The binder, an antibody Fv, covered a mixed surface on the quinol monooxygenase YgiN from Rhizobium: a charged loop, one face of a helix, and the proline-rich stretch running from that helix into a strand. All structures and binding effects described here were computed rather than measured.

Target: MLIAIVDFIVAPESRDAVVARLLQDSKAIRAMEGNLAFSPYVDPVDEKAVRVWHEWRDVEHFRAYTASEIFKQLGLVLRPLMKAPPVSRRMMSEVLETVA

Starting design: VH: QVQLVQSGAEVKKPGASVKVSCKASGYTFLGYVMHWVRQAPGQGLEWMGRIDPYFGETKYAPRLQDRVTMTRDTSTSTVYMELSSLRSEDTAVYYCARDKDGSVGYWGQGTTVTVSS VL: DVVMTQSPLSLPVTLGQPASISCKSSQSLDQGLGWIYLNWFQQRPGQSPRRLIYWVDERDSGVPDRFSGSGSGTDFTLKISRVEAEDVGVYYCMQESGLSNTFGQGTRLEIK

The two are predicted to dock like this:
């Protein structure tokens, strides 16, 4: 599966609105074919920092997401709020085990 | 209104260090990344690095990372760029530049640093 | 490091005529988000650089509409539809990333 981790910074006063928008879109994104996870996170110390964790069955499902209207509209809202270009790391991975 | 006011011109000898300041006003200092860019006489622009003033986190251009240090003083809304082990090829105008819309957009007036024996 | 290559390096232009400056990157600037952080700057003689274009094709505030940017992938262009005397200077492209930034070598625009 593909794991993507996106890190970016926003003004501290904008972070709650950014997280709210990511949560708003997360239901529709999780319903997309091949999505295995999509969750926003915040750094508990750096009030500017936002991380998005998302997982896809393969590269093709990930590319379908980045070509989607949902992705485009989310980007139009978020991009002006970012204080530097985001850093995205994309990894192919296998789950070794799940312990619950 | 965003203003970036840099320290005055400096003359240094090879092997010395220089520390240039950039005082910011007209915005929330901790909320924006600050870049440093230099320009040797008659030459193009060279990105040196950036600092996020919140925790002082830095990213440096690989060819300068061993000699450049960027810091800030949050109480004076000022960022600093220090370049050590100066060489004649470090003679340049040094600019600070703040992000605008997530990209470099506001520039300081520049600080001339001359390295001569 | 991403290398940015500009052409031409010297661009003599007749007043009122169009000008075009090319900028090519050593690798695609699209991070798979459809977002490209490619900027154009103007530096008039003796002045600090001024941003003209950001995000490939967005004009900065106060920039005349005779300036336009375009491009994708590795190929980018700045166009001036009608060159005016005040446009004399050096033009730089710059890529930005979350890791590092790099400038092109510059293009000197002159009135012939």
């Amino acid at each position: 599966m593909l794991i993507a981790i996106v890190d970016f910074i926003v003004a501290p006063e904008s972070r709650d609105a950014v997280v709210a928008r990511l949560l708003q879109d997360s239901k529709a994104i999780r319903a997309m074919e091949g999505n295995l996870a999509f969750s926003p996170y915040v750094d508990p110390v750096d009030e500017k920092a936002v991380r998005v964790w998302h997982e896809w069955r393969d590269v093709e499902h990930f590319r379908a997401y980045t070509a989607s209207e949902i992705f485009k509209q989310l980007g139009l809202v978020l991009r002006p709020l970012m204080k530097a270009p985001p850093v995205s790391r994309r990894m192919m991975s296998e789950v070794l085990e799940t312990v619950a | 209104q965003v203003q970036l006011v840099q320290s005055g011109a400096e003359v240094k000898k090879p092997g010395a260090s220089v520390k240039v300041s950039c005082k910011a006003s007209g915005y929330t200092f901790l909320g924006y990344v600050m870049h440093w860019v230099r320009q040797a006489p008659g030459q193009g622009l060279e990105w040196m690095g950036r600092i996020d003033p919140y925790f002082g986190e830095t990213k440096y251009a690989p060819r300068l990372q061993d000699r450049v240090t960027m810091t800030r003083d949050t109480s004076t809304s000022t960022v600093y760029m220090e370049l050590s082990s100066l060489r004649s090829e470090d003679t340049a105008v040094y600019y600070c530049a703040r992000d605008k819309d997530g990209s470099v957009g506001y520039w300081g007036q520049g600080t001339t640093v001359t390295v001569s024996s | 490091d991403v290398v940015m290559t500009q052409s031409p390096l010297s661009l003599p232009v007749t007043l009122g005529q169009p000008a075009s400056i090319s900028c090519k990157s050593s690798q695609s600037l699209d991070q798979g988000l459809g977002w490209i952080y490619l900027n154009w700057f103007q530096q008039r003689p003796g002045q600090s650089p001024r941003r003209l274009i950001y995000w490939v094709d967005e004009r900065d505030s106060g920039v005349p509409d005779r300036f336009s940017g375009s491009g994708s992938g590795t190929d980018f262009t700045l166009k001036i539809s009608r060159v005016e005397a005040e446009d004399v200077g050096v033009y730089y492209c710059m890529q930005e990333s979350g890791l590092s930034n790099t400038f092109g070598q510059g293009t000197r625009l002159e009135i012939k």

Binder residues carry H: for the heavy chain or L: for the light chain, and target residues have no prefix. Numbering is sequential along each chain. At the start, CDR-H2 faced D46 and K48, H:Y32 and H:D99 lay against K83, and light-chain aromatics covered R79 and nearby prolines.

## Candidate 1

The variant with Y to K at position H:54 and D to I at H:99, modelled with the target, seemed a far weaker binder than the starting design. The original residues had rested against D46, K48 and K83. No reliable pose emerged, so the contacts could not explain the loss.

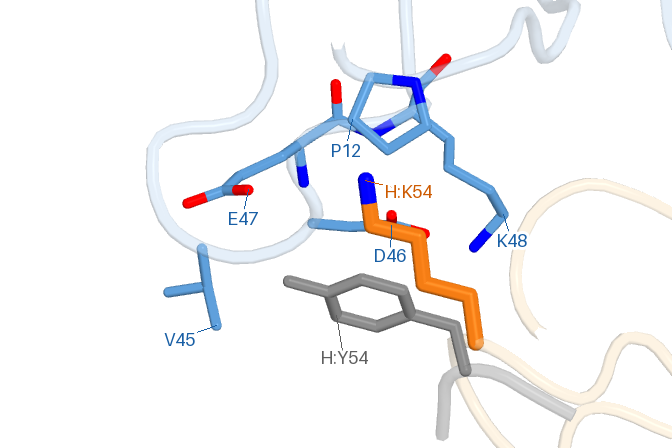
Y to K at H:54, overlaid on the earlier pose near D46 and K48, with the old side chain gray, the new one orange and target residues blue. Each close-up shows one of several predicted models, with close polar atoms joined by dashes; some don't hold up in repeat predictions, and the text doesn't count them.

## Candidate 2

Carrying L to V at H:30, S to Y at L:97 and G to T at L:98, the predicted complex appeared far less stable than the starting one. H:L30 had grazed K48, and the light-chain pair had skirted P85 to V87. Larger residues may have crowded that stretch, but the new pose was too uncertain to tell.

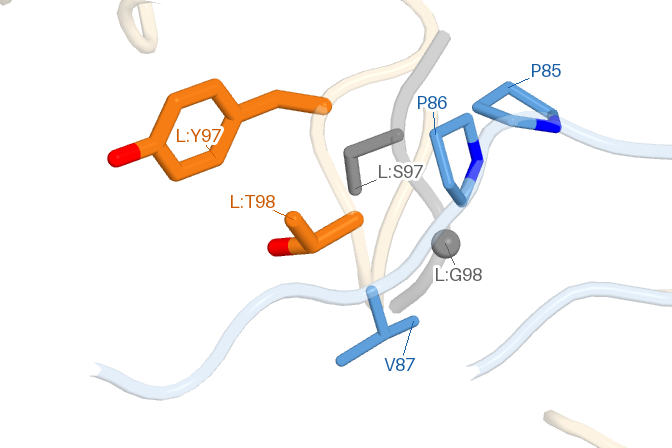
S to Y at L:97 and G to T at L:98, overlaid on the earlier pose beside P85, P86 and V87.

## Candidate 3

The variant with G to K at H:31, F to D at H:55 and D to N at H:99 was predicted to bind far more strongly, and became the current lead. H:F55 had lain against V45 and D46, whereas the aspartate formed a salt bridge with K48, despite the like charge of D46 nearby. H:N99 hydrogen-bonded to the backbone of K83, which also gained contacts with H:L30, H:V33 and H:D52. H:K31 only brushed the target. Better engagement of the two target lysines probably helped, though no substitution was tested alone.

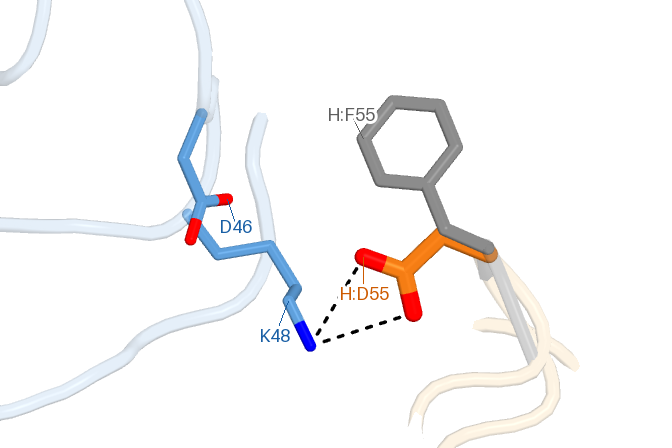
F to D at H:55 beside D46 and K48, with the old binder overlaid on the new pose.

## Candidate 4

With G to N at H:102, Q to E at L:31 and S to T at L:97, computed association was about on par with the current lead, which stayed. Where glycine had hardly reached the target, H:N102 hydrogen-bonded to the backbones of R79 and A84, without evident benefit. L:31 kept its backbone bond to R90, and L:97 remained peripheral.

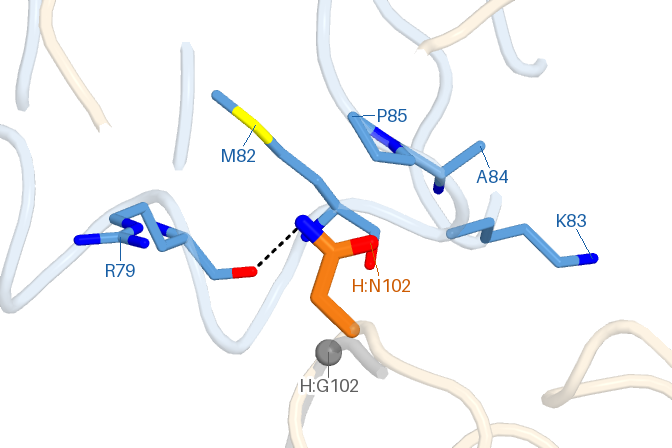
G to N at H:102, with R79, M82 and A84.

## Candidate 5

For L to T at H:30 and I to G at L:36, binding was expected to be stronger, and this candidate became the current lead. Both positions bonded through their backbones before and after, to K83 and R79 respectively, so the bulky side chains were apparently dispensable. L:W35 gained a hydrogen bond to the F71 backbone, perhaps because the neighbouring glycine let the loop settle differently.

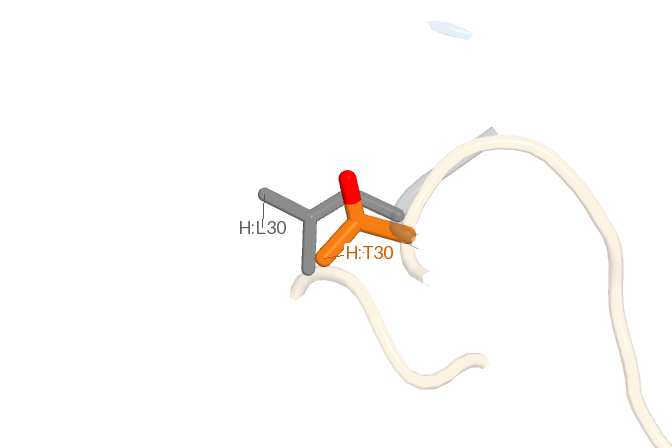
L to T at H:30, with no target residue close enough to draw.

## Candidate 6

Evaluated with Q to K at L:31 and S to T at L:97, the binder was predicted to hold about as strongly as the current lead, which was kept. L:31 lost its faint contacts, and L:97 still only grazed P85. New contacts from L:L33 to F62, R63 and R90 brought no net gain.

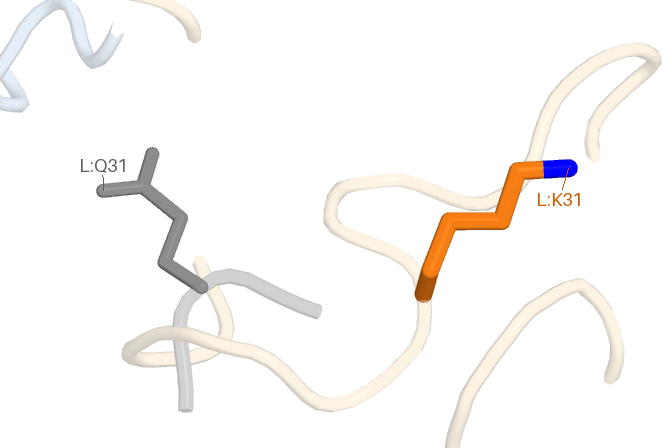
Q to K at L:31, with the old binder overlaid on the new pose and no target residue within drawing range.

## Candidate 7

The variant with Y to R at H:54 and L to V at L:33 seemed a far weaker binder in the model and was dropped. Tyrosine had lain against P12 and K48 and hydrogen-bonded to E47; arginine kept P12 but paired with E13. Valine lost the leucine's contacts with A67 and K72 and its backbone bond to T66. Either loss of fit could have mattered.

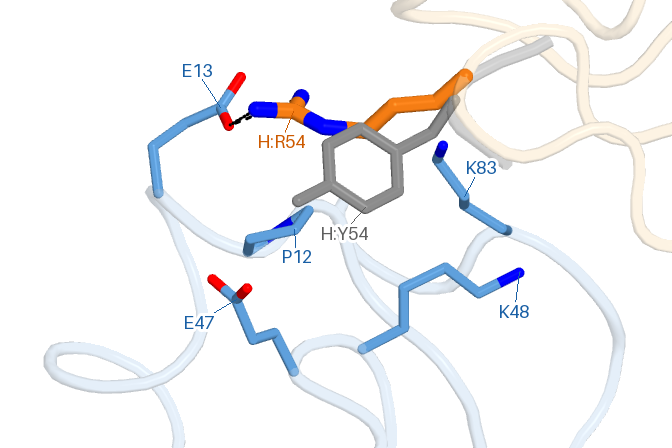
Y to R at H:54, with P12, E13, E47 and K48.

## Candidate 8

Carrying D to T at H:101 and G to R at L:36, the modelled complex appeared far less stable than the current lead. H:101 lost only a glancing contact with P80. L:R36 kept the backbone bond to R79 but put a positive charge near that arginine, a plausible penalty. The L:W35 bond to F71 and the H:Y54 contact with K48 also disappeared.

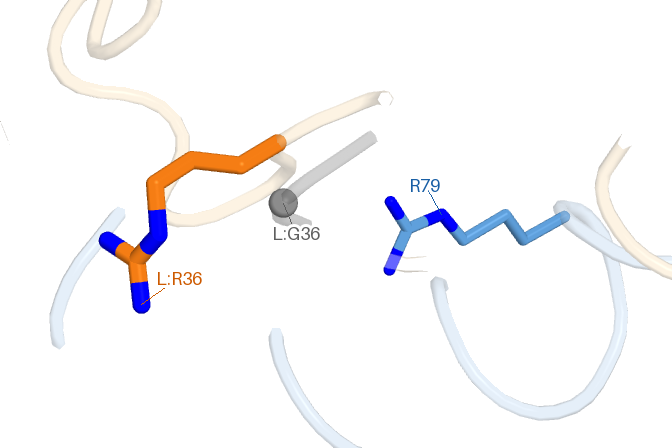
G to R at L:36, beside R79.

## Candidate 9

The variant with D to K at H:55 and W to D at L:55 was predicted to bind far more weakly than the current lead. H:55 switched its salt bridge from K48 to E47. L:D55 paired with R79 but lacked the tryptophan's contact with P80, and L:G36 lost its bond to R79. The new charge pairs apparently could not replace the K48 bridge, the aromatic cover, or both.

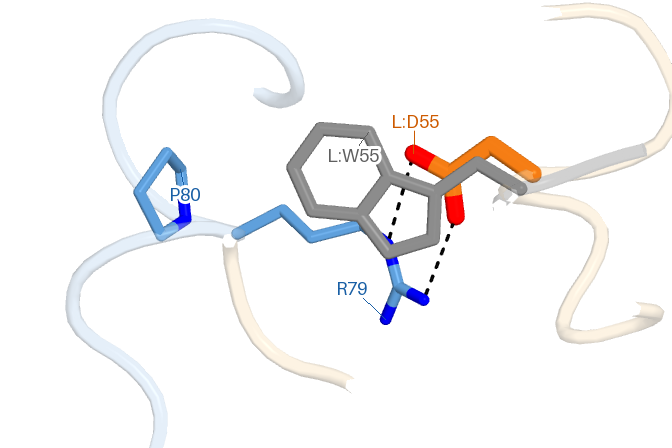
W to D at L:55, with R79 and P80.

## Candidate 10

With Q to E at L:31 and G to S at L:98, predicted association was favored over the current lead, and both substitutions were carried forward. L:E31 made no lasting contact, L:S98 brushed P85 and V87 much as glycine had, and L:W35 lost its bond to F71. The contacts did not explain the gain.

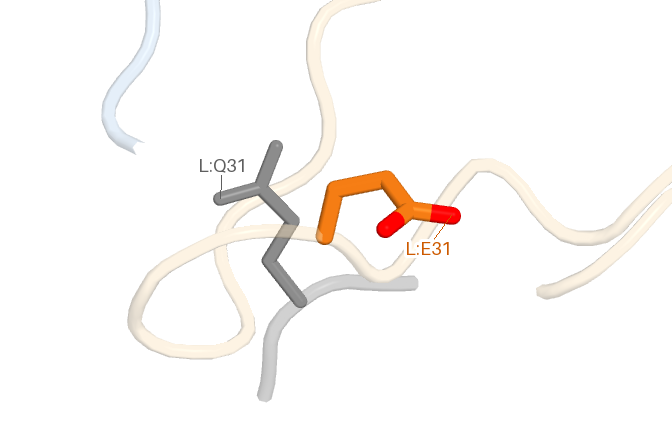
Q to E at L:31, with the old binder overlaid on the new pose and no target residue near enough to show.

## Candidate 11

For D to S at H:52 and G to D at L:32, binding was expected to be far weaker than the current lead's. H:D52 had bridged both K48 and K83, and serine held neither. L:D32 gained a salt bridge to R90 and a hydrogen bond to the target's H54, but the pose shifted, breaking hydrogen bonds to K83 and E47. The disrupted heavy-chain network probably outweighed those additions.

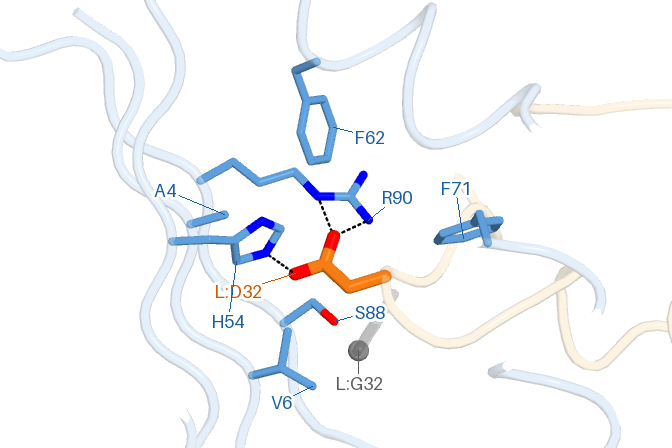
G to D at L:32 near the target's V6, H54, F62 and R90, with the old binder overlaid on the new pose.

## Candidate 12

Evaluated with K to T at H:31 and Y to R at H:54, the binder was predicted to hold far more weakly than the current lead. H:31 stayed marginal. H:R54 formed salt bridges with E13 and E47 but no longer lay against E47 and K48. Together with candidate 7, this suggested that the flat ring suited the site better than added charge.

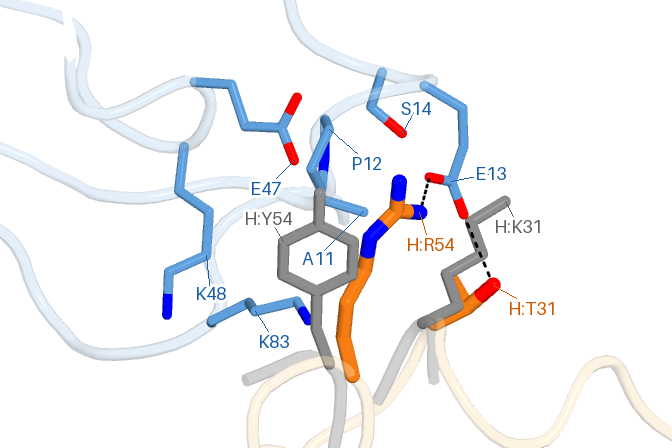
Y to R at H:54 and K to T at H:31, with P12, E13, E47 and K48.

## Candidate 13

The variant with K to G at H:31 and D to F at H:55, once modelled, seemed a far weaker binder than the current lead. Both substitutions restored starting residues. Phenylalanine still touched K48 but could not pair with its charge, the likeliest cost. Removing the lysine near E13 may also have contributed.

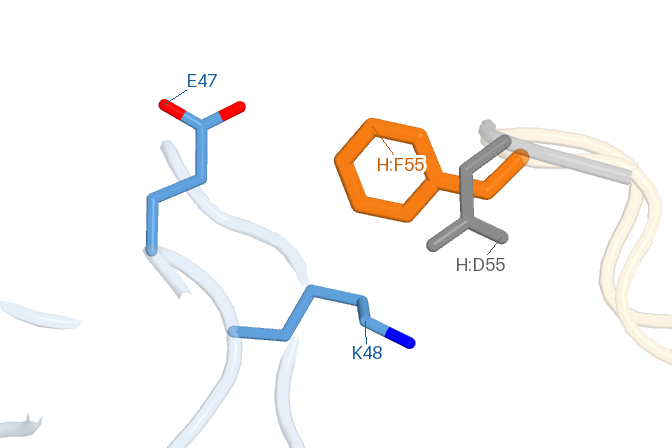
D to F at H:55, with E47 and K48.

## Candidate 14

Carrying K to R at H:31, R to K at H:50 and G to N at H:102, the computed complex appeared less stable than the current lead. All three positions had been marginal. H:R31 now bonded to E13 and S14, and H:N102 to the A84 backbone, while H:K50 still skimmed A84. These added contacts left the decline unexplained.

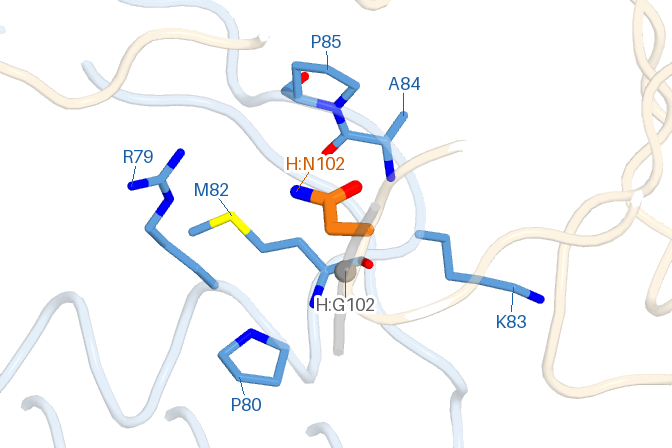
G to N at H:102, beside M82, K83 and A84.

## Candidate 15

The variant with G to S at L:32 and Y to T at L:37 was predicted to bind much like the current lead, which stayed. The L:32 backbone bond to R90 vanished, as did the tyrosine's contacts with R79, P85 and P86, suggesting that neither was essential.

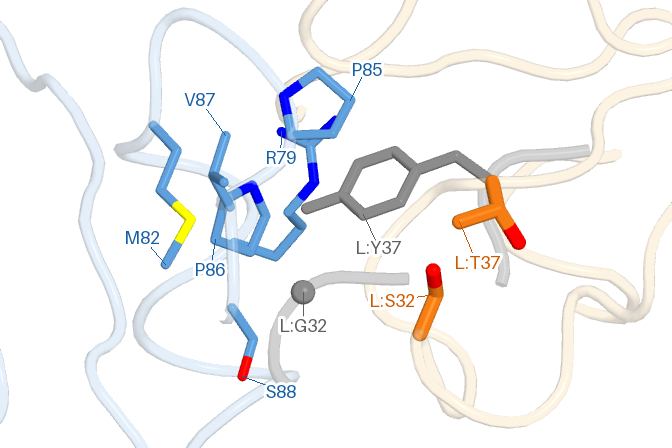
Y to T at L:37 and G to S at L:32, with R79, P85 and P86.

## Candidate 16

With D to N at H:101, E to Q at L:31 and L to Y at L:33, computed association was roughly level with the current lead, which was retained. H:101 stayed peripheral, and L:Q31 made a backbone bond to R90. L:Y33 kept the leucine's contacts with V6 and F71 and also reached P86 and S88, so there seemed to be room for a ring but little reward.

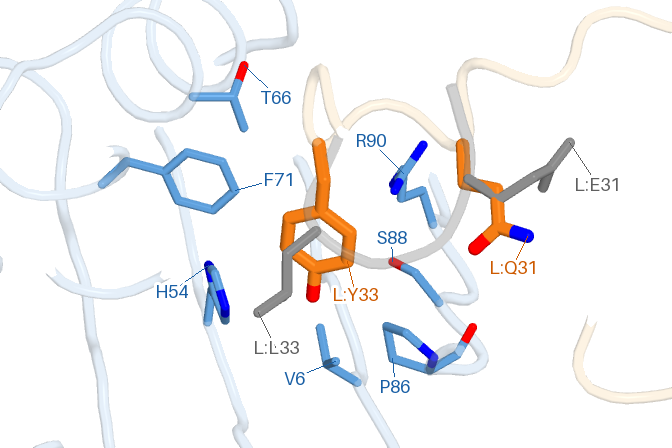
L to Y at L:33 and E to Q at L:31, with V6, F71, P86 and R90.

## Candidate 17

For D to N at H:101 and S to T at L:97, binding was expected to be about equal to the current lead's, and neither substitution was kept. Before and after, H:101 only grazed R79 and P80, and L:97 only P85, consistent with mild changes at the rim.

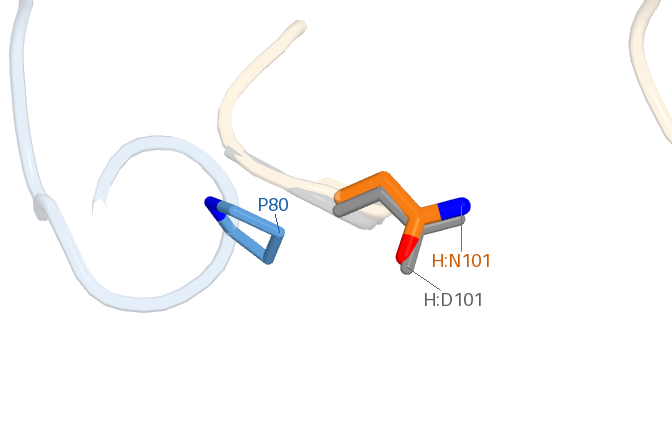
D to N at H:101, beside P80.

## The overall lead

Candidate 10 was the best design, predicted to bind far more strongly than the start. It combined H:K31, H:D55 and H:N99 from candidate 3, H:T30 and L:G36 from candidate 5, and its own L:E31 and L:S98.

Final design: VH: QVQLVQSGAEVKKPGASVKVSCKASGYTFTKYVMHWVRQAPGQGLEWMGRIDPYDGETKYAPRLQDRVTMTRDTSTSTVYMELSSLRSEDTAVYYCARNKDGSVGYWGQGTTVTVSS VL: DVVMTQSPLSLPVTLGQPASISCKSSQSLDEGLGWGYLNWFQQRPGQSPRRLIYWVDERDSGVPDRFSGSGSGTDFTLKISRVEAEDVGVYYCMQESSLSNTFGQGTRLEIK

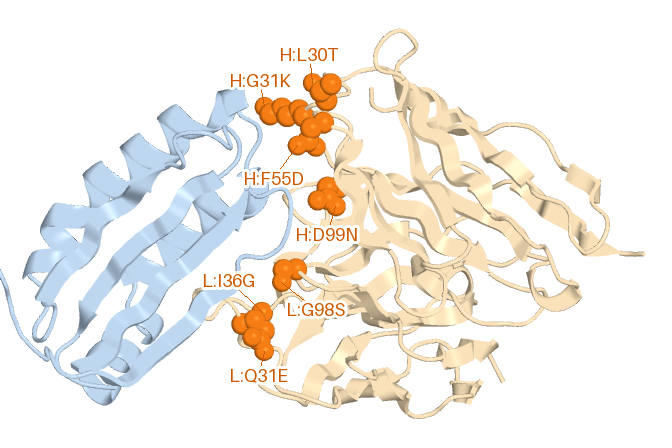
The final complex, with the target pale blue, the binder pale orange and side chains that differ from the start as orange spheres.

## What the target wanted

Because substitutions always came in groups, preferences at single positions remained inferences. The predictions favored acidic side chains around the two target lysines: H:D52 bridging K48 and K83, with H:D55 and H:E57 also paired to K48. They favored tyrosine at H:54 against P12, E47 and K48, and a neutral amide at H:99 for the K83 backbone.

On the light chain, the favored designs kept L:W35 and L:W55 around R79, a sizeable hydrophobic residue at L:33 near F71, and glycine at L:36. L:31 and L:37 appeared tolerant, as did L:97 and H:101 for conservative changes.

The predictions disfavored candidates that put a basic residue at H:54 or L:36, removed the acid at H:52 or H:55, or enlarged L:97 and L:98 together. Extra salt bridges and hydrogen bonds were no guarantee of better predicted binding, least of all when the contacts around K48 and K83 were disturbed.